The target is a DUF3303 domain-containing protein from Archaea.

Target sequence: MLVMQAVKHPADLCPAYNEKYRAMTVEWYEKIEQLASKHGVKFLGSYSDHMAHIVFALYDTPSMDSLLKMFAEPEMSAPLAFCKGRVFPVYDHKTTLSMIKK

Starting binder sequence: PSLKEYLEEKGVNPFSPEAFDVIAEWAIENGYITPKDPENLKLLIVAVLHMPDNPDFLYDKGRKYGFSDELVEELFDVYIN

Computed backbone of the complex, before any changes:
């Protein structure tokens, strides 16, 4: 199933200007694909809105449990000290089109 | 003591990874979990952190781990309420 994660930080805590939070963010980006694979999760990509200070990460996961186990890894949890995370299911455009057309 | 009071007394940021062990300590001391259950508690906390708007899912997750609804509500008081 496809799941989107949105991770937002306050502008005054931006990793671009804070060495501690930068180091956490770098490790998160460097480890995300490896740690996803460890839990059977496919990391499809991450996309940043630099003006809004939000990173979107897209996953294809066999279950919510697998995704939560991945998020529990120290490198995946550490940025939550200064970021707020949310997850929500998403659908590809073909699925949405099929539902609308009936 | 409530989980919220315990974390305040310890001076622990509930949103940091260091909180996982402190919350597990409190839960064991107060009889919510056994010493064998801290990993499932960690997963429940991660779920609360990412899905605060889905309480039915969070209660169901807690029950599947064998946790009381009271434990789930203590987490809500820290992270949601």
């Amino acid at each position: 199933m496809l799941v989107m994660q949105a991770v937002k930080h306050p502008a005054d805590l931006c990793p671009a200007y804070n060495e501690k939070y930068r180091a956490m963010t770098v490790e998160w980006y460097e480890k995300i694909e490896q740690l996803a694979s460890k839990h059977g999760v496919k990391f499809l990509g991450s996309y940043s809105d630099h003006m809004a200070h939000i990173v979107f990460a897209l996953y294809d996961t066999p279950s919510m449990d697998s995704l939560l186990k991945m998020f529990a890894e120290p490198e995946m949890s550490a940025p939550l000290a200064f970021c707020k995370g949310r997850v929500f299911p998403v659908y590809d455009h073909k699925t949405t089109l099929s539902m609308i057309k009936k | 003591p409530s989980l919220k009071e315990y974390l305040e007394e310890k001076g622990v940021n509930p949103f940091s990874p260091e909180a996982f062990d402190v919350i597990a300590e409190w839960a064991i001391e107060n009889g919510y979990i056994t010493p064998k259950d801290p990993e499932n508690l960690k997963l429940l906390i991660v779920a609360v952190l990412h899905m605060p708007d889905n309480p039915d899912f969070l209660y169901d997750k807690g029950r599947k781990y064998g946790f009381s609804d009271e434990l789930v509500e203590e987490l809500f008081d820290v992270y949601i309420n």

Nothing here rests on measurement; every structure and every effect on binding is a computed prediction.

Trial 1 makes two mutations in the binder, P17Y in helix 2 and V46L in helix 3. The starting design, our running best, has no reliable placement on the target, so we cannot say what Pro17 or Val46 touches. Predicted binding after the pair is about the same. Larger side chains at these positions leave the placement uncertain, and neither is kept.

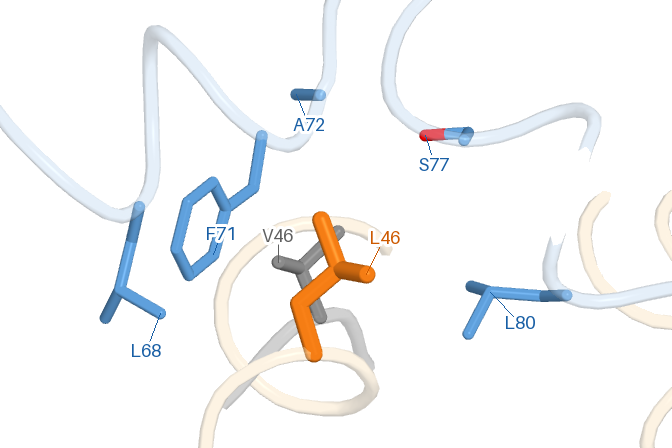
V46L near target Leu68, Phe71, Ala72, Ser77 and Leu80, with the old side chain gray, the new one orange and target residues blue. Here and below, any dashes link polar atoms that lie close in one sampled model; a bond that most other predictions lack is treated as absent in the text.

Trial 2 is H50F in helix 3, replacing a histidine of unknown contacts with a nonpolar aromatic ring. Compared with the running best, this variant is predicted to bind worse. No dependable interface emerges to explain why, and His50 stays.

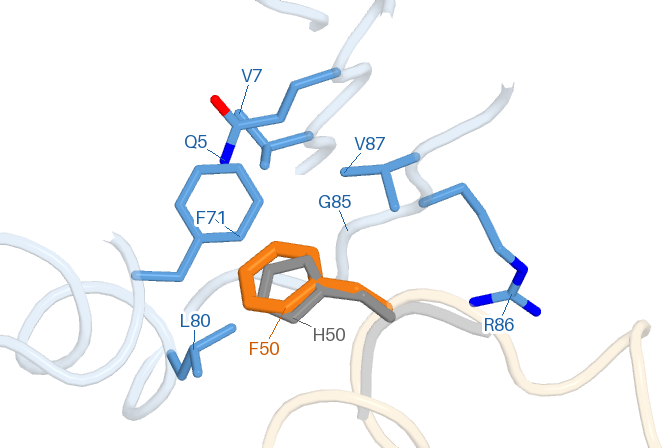
H50F with target Phe71, Leu80, Gly85, Arg86 and Val87.

Trial 3 returns to binder Val46, whose partners are unresolved, with V46I. Once it is introduced, the modelled interaction is essentially unaltered. The binder still has no clear position, so one extra carbon on this branched side chain seems insufficient to anchor it. We keep valine.

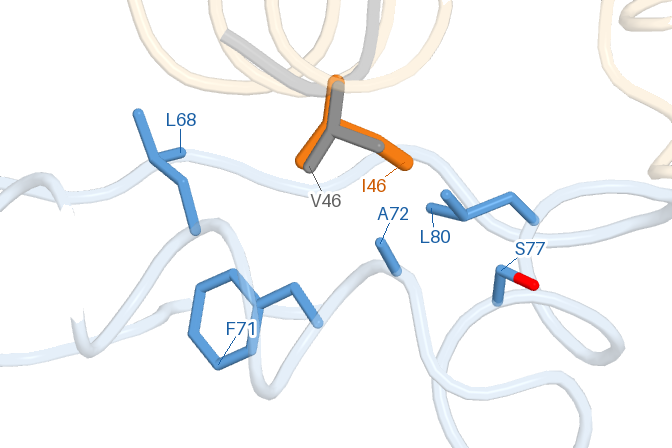
V46I with target Leu68, Phe71, Ala72, Ser77 and Leu80.

Trial 4 combines P17H in helix 2, P52A in a loop and K61R in helix 4, all at positions without assignable contacts. With these on the binder, predicted binding is roughly flat against the running best. Removing two prolines and exchanging one positive side chain for another leaves the binding mode undefined, and the set is dropped.

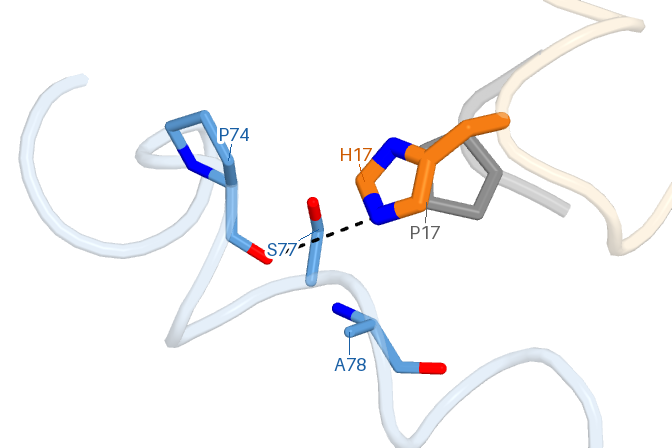
P17H beside target Pro74, Ser77 and Ala78.

Trial 5, K42L, trades a charged helix 3 residue with no established partner for a hydrophobic one. Computed binding after K42L is weaker. Without a trustworthy complex, we cannot tell whether the charge or the reach of lysine is missed. Lys42 remains.

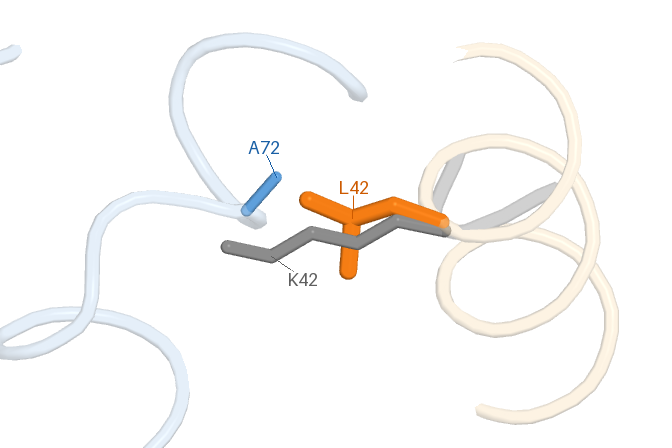
K42L beside target Ala72.

Trial 6 is N13I, which replaces a polar loop residue, also without known contacts, with a branched hydrocarbon. Set against the running best, the variant is predicted to bind about equally well. The added hydrophobic surface finds no definite home on the target and is not retained.

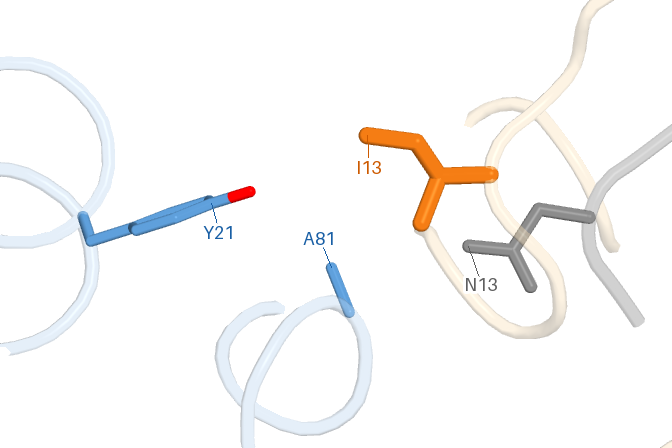
N13I near target Tyr21 and Ala81.

Trial 7 pairs V46F in helix 3 with K61D in helix 4; what the old residues touch is still uncertain. Once both are introduced, the predicted interaction weakens. The placement remains unresolved, and either the bulky ring or the charge reversal could be responsible. Both are discarded.

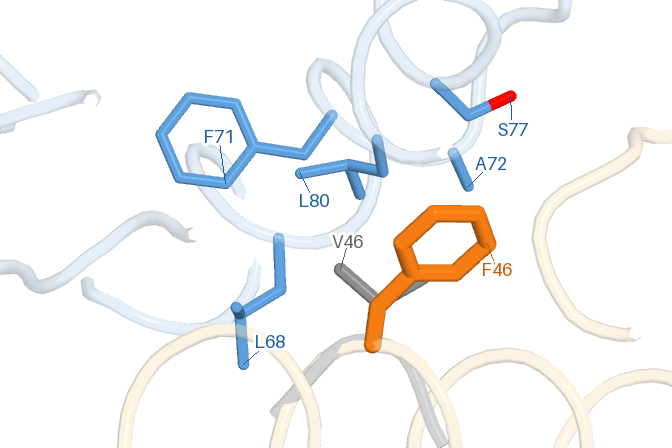
V46F with target Leu68, Phe71, Ala72, Ser77 and Leu80.

Trial 8, H50D, puts a short acidic side chain in place of binder His50, whose surroundings remain undefined. With aspartate on the binder, predicted binding is down against the running best. Again there are no reliable contacts to interpret, though a negative charge and a phenyl ring have now both fared worse than histidine. The starting design stands.

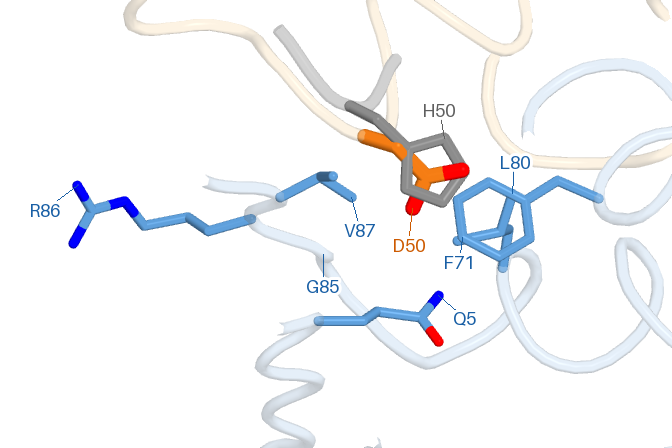
H50D with target Phe71, Leu80, Gly85, Arg86 and Val87.

Trial 9 combines P17Q in helix 2 with H50V in helix 3, neither old residue having a known partner. Predicted binding after these mutations is stronger, and the variant becomes the running best. The binder now takes a definite position. Its Gln17 hydrogen-bonds to target Ser77 and rests against Ala78. Its Val50 lies against target Phe71 and Val87, and forms a backbone-to-backbone hydrogen bond with Val87, a strand residue.

Valine is compact, nonpolar and comfortable in extended backbone conformations, so it plausibly suits a hydrophobic patch beside a strand. Glutamine offers an amide to the serine hydroxyl. Since they arrive together, neither can take the credit alone.

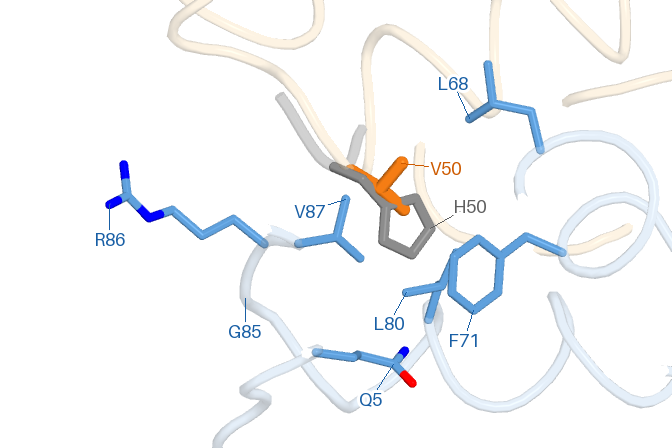
H50V with target Leu68, Phe71, Leu80, Gly85, Arg86 and Val87.

Trial 10 is K61Y in helix 4, where the lysine forms a salt bridge with target Asp65. Compared with the running best, the variant is predicted to bind better, and it is carried forward. Tyr61 hydrogen-bonds to target Asp65 while lying against both that residue and Leu68. Elsewhere, binder Pro52 meets target Arg86, and binder Tyr65 gains a hydrogen bond to target Asp65.

An exposed salt bridge often contributes little, because water already solvates both charges well. Tyrosine probably does more by keeping a polar link while covering nonpolar surface.

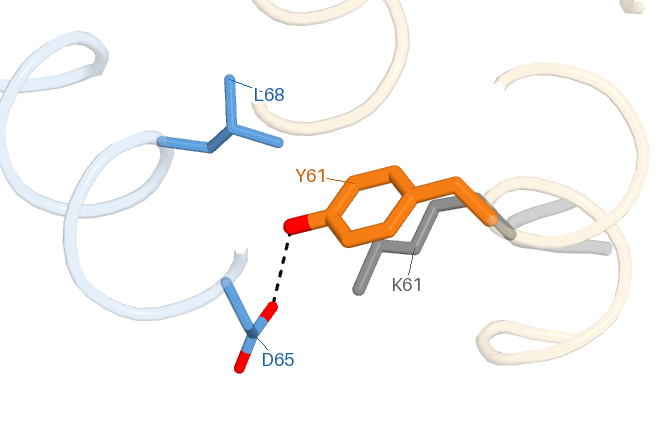
K61Y beside target Asp65 and Leu68.

Trial 11 introduces A47S, M51K and Y61F. Binder Ala47, in helix 3, touches target Leu68; Met51, in the following loop, contacts target Met64 and Val87; and Tyr61 engages target Asp65 and Leu68. Once all three are in place, the modelled interaction weakens sharply, and the binder can no longer be placed reliably. Putting a hydroxyl and a charge against hydrophobic residues is likely costly, as may be removing the tyrosine's hydrogen bond. We cannot apportion the loss, and all three are rejected.

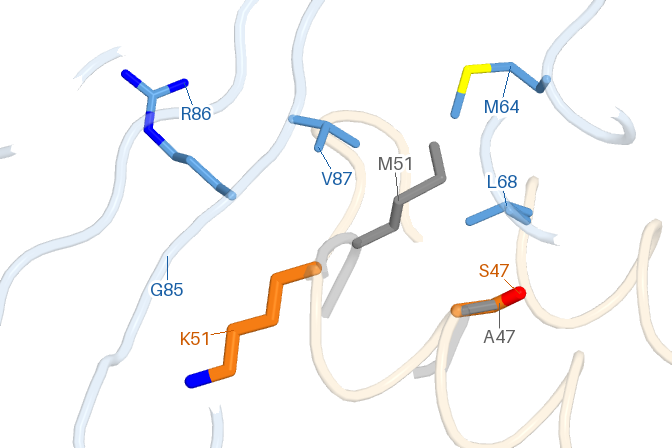
M51K and A47S with target Met64, Leu68, Gly85, Arg86 and Val87.

Trial 12, M51A, shortens the binder loop residue that reaches target Met64 and Val87. With this alone on the binder, predicted binding is down against the running best. Ala51 only grazes Val87 and loses Met64. The interface also shifts: binder Phe15 and Val50 pick up contact with target Lys84 and Phe71, respectively, while binder Gln17 and Tyr61 lose their packing against target Ala78 and Asp65. Methionine's long nonpolar chain appears to fill space that a methyl group cannot, so Met51 stays.

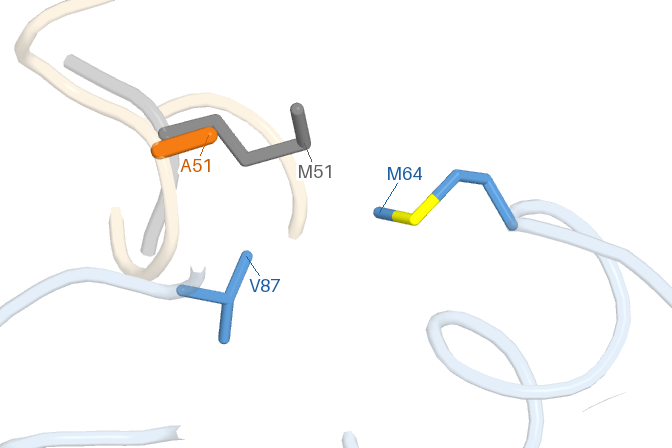
M51A beside target Met64 and Val87.

Trial 13 is L49M in helix 3, where the leucine sits against target Leu80. Computed binding after L49M is stronger, and the mutation joins the running best. Met49 has the same partner, so the contacts alone do not explain the gain. Perhaps an unbranched, flexible chain fits this surface more closely.

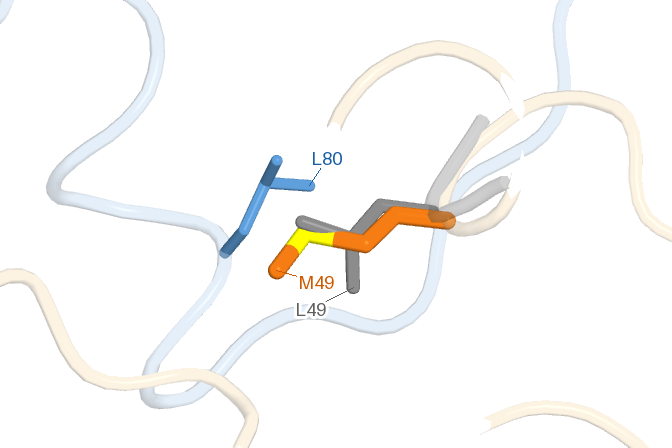
L49M beside target Leu80.

Trial 14 brings together N13D, F15W and P38A. In the binder loop, Asn13 just brushes target Ala81 and Phe15 makes a backbone-to-backbone hydrogen bond with it; Pro38, in helix 3, has no persistent target contact. Weighed against the running best, the variant is predicted to bind better, and all three mutations are kept.

Trp15 now lies against target Leu80 and Lys84 in place of that backbone bond. Binder Asp13 and Ala38 have no lasting partners on the target, and binder Pro52 loses its contact with target Arg86. The broad indole ring is a plausible source of the gain, since it can cover both a leucine and the hydrocarbon stem of a lysine, but its contribution is not isolated.

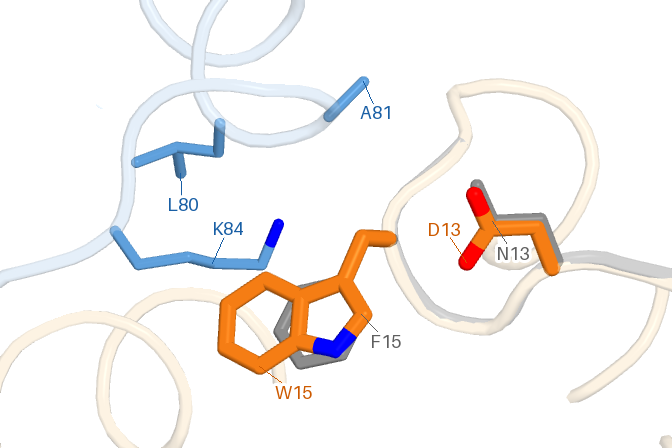
F15W and N13D with target Leu80, Ala81 and Lys84.

Trial 15, Y65K, changes the helix 4 tyrosine at binder position 65, which hydrogen-bonds to target Asp65. Once lysine is introduced, the predicted interaction persists much as before. Lys65 forms a salt bridge with the same aspartate, while binder Gln17 loses its hydrogen bond to the backbone of target Ser77. One polar arrangement seems about as useful as the other, and Tyr65 is retained.

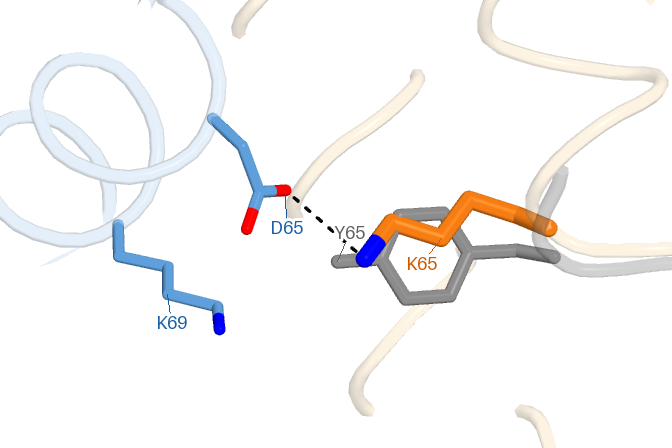
Y65K beside target Asp65 and Lys69.

Trial 16 combines Q17P, V50Q and Y61F. Binder Gln17 hydrogen-bonds to the side chain and backbone of target Ser77 and touches Ala78. Val50 now contacts target Leu80 and Val87, with its backbone bond to the latter, and Tyr61 engages target Asp65 and Leu68. With these mutations on the binder, predicted binding is far down against the running best, and none is kept.

Pro17, which cannot donate a hydrogen bond, only skims target Ala78 and Ala81. Gln50 preserves the backbone bond but brings a polar side chain against target Phe71, Gly85 and Val87. Phe61 keeps the ring contacts without the hydrogen bond to target Asp65. Lost hydrogen bonds and an amide in nonpolar surroundings may both contribute.

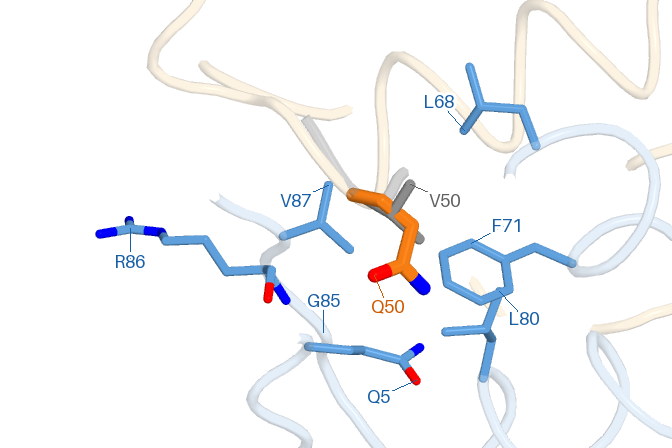
V50Q with target Leu68, Phe71, Leu80, Gly85, Arg86 and Val87.

Trial 17 is F20I in helix 2, where the phenyl ring rests on target Ser77. Predicted binding after F20I is weaker. Ile20 makes no sustained contact with the target, suggesting that it is too short to bridge the gap, however hydrophobic it is. Phe20 stays.

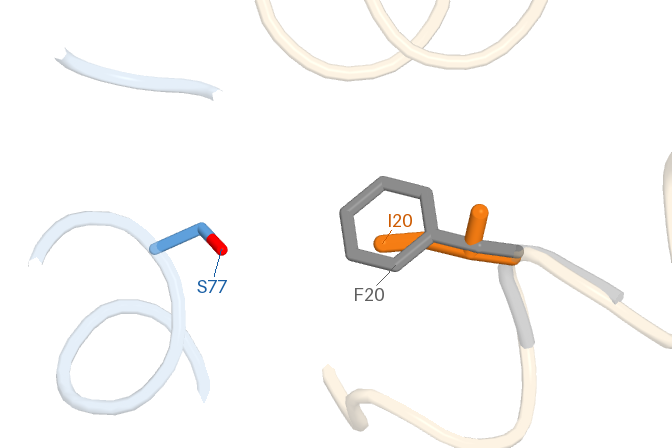
F20I beside target Ser77.

Trial 18 pairs A24G with Y65K. Binder Ala24, in helix 2, has no regular target contact, and Tyr65 hydrogen-bonds to target Asp65. Compared with the running best, the variant's predicted binding is roughly equivalent. Gly24 gains no partner, Lys65 again forms the salt bridge, and binder Gln17 again loses its bond to the backbone of target Ser77. The resemblance to Y65K alone suggests that the glycine matters little here. Neither mutation is adopted.

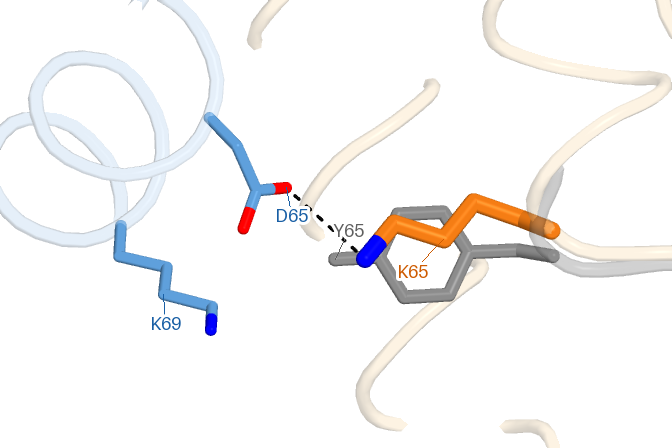
Y65K with target Asp65 and Lys69.

The best design overall comes from trial 14 and carries N13D, F15W, P17Q, P38A, L49M, H50V and K61Y. It is predicted to bind far better than the starting design, through a confidently modelled interface.

Final binder sequence: PSLKEYLEEKGVDPWSQEAFDVIAEWAIENGYITPKDAENLKLLIVAVMVMPDNPDFLYDYGRKYGFSDELVEELFDVYIN

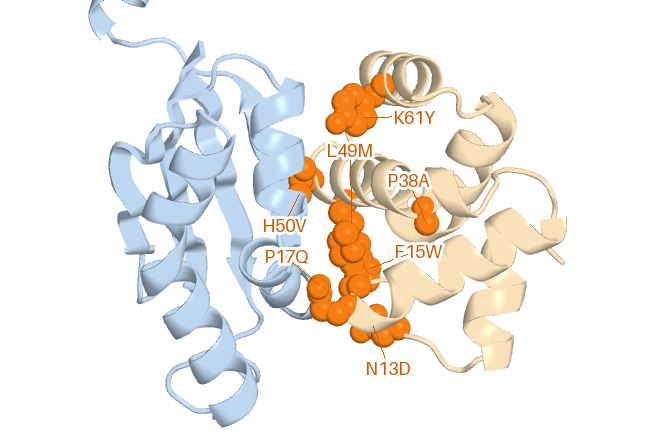
The whole final complex, with the target pale blue, the binder pale orange and side chains that differ from the start as orange spheres.

The predictions favor a binder that covers this target's hydrophobic helix and strand surface with well-fitted nonpolar side chains. At binder position 50, that means a compact residue such as valine, with its backbone bonded to target Val87. Flanking methionines suit position 49, against target Leu80, and position 51, against target Met64 and Val87. Binder Val46, Ala47 and Phe57 extend the cover across target Met64, Leu68, Phe71 and Ala72. Aromatic rings fit at position 20, over target Ser77, and apparently at 15, over target Leu80 and Lys84.

Around this core, the predictions favor polar partners: glutamine at 17 for target Ser77, though it is never tested alone, lysine at 42 for the backbone of target Ala72, and tyrosine at 61 for both target Asp65 and Leu68. Binder Asp53 and Lys64 form modelled salt bridges with target Arg86 and Asp65, respectively, but their value is untested, and binder position 65 accepts tyrosine or lysine.

The predictions argue against phenylalanine or aspartate at binder position 50, leucine at 42, and shorter side chains at 20 or 51. The largest predicted losses come from combinations that put polar groups into the hydrophobic core while also removing hydrogen bonds at its rim.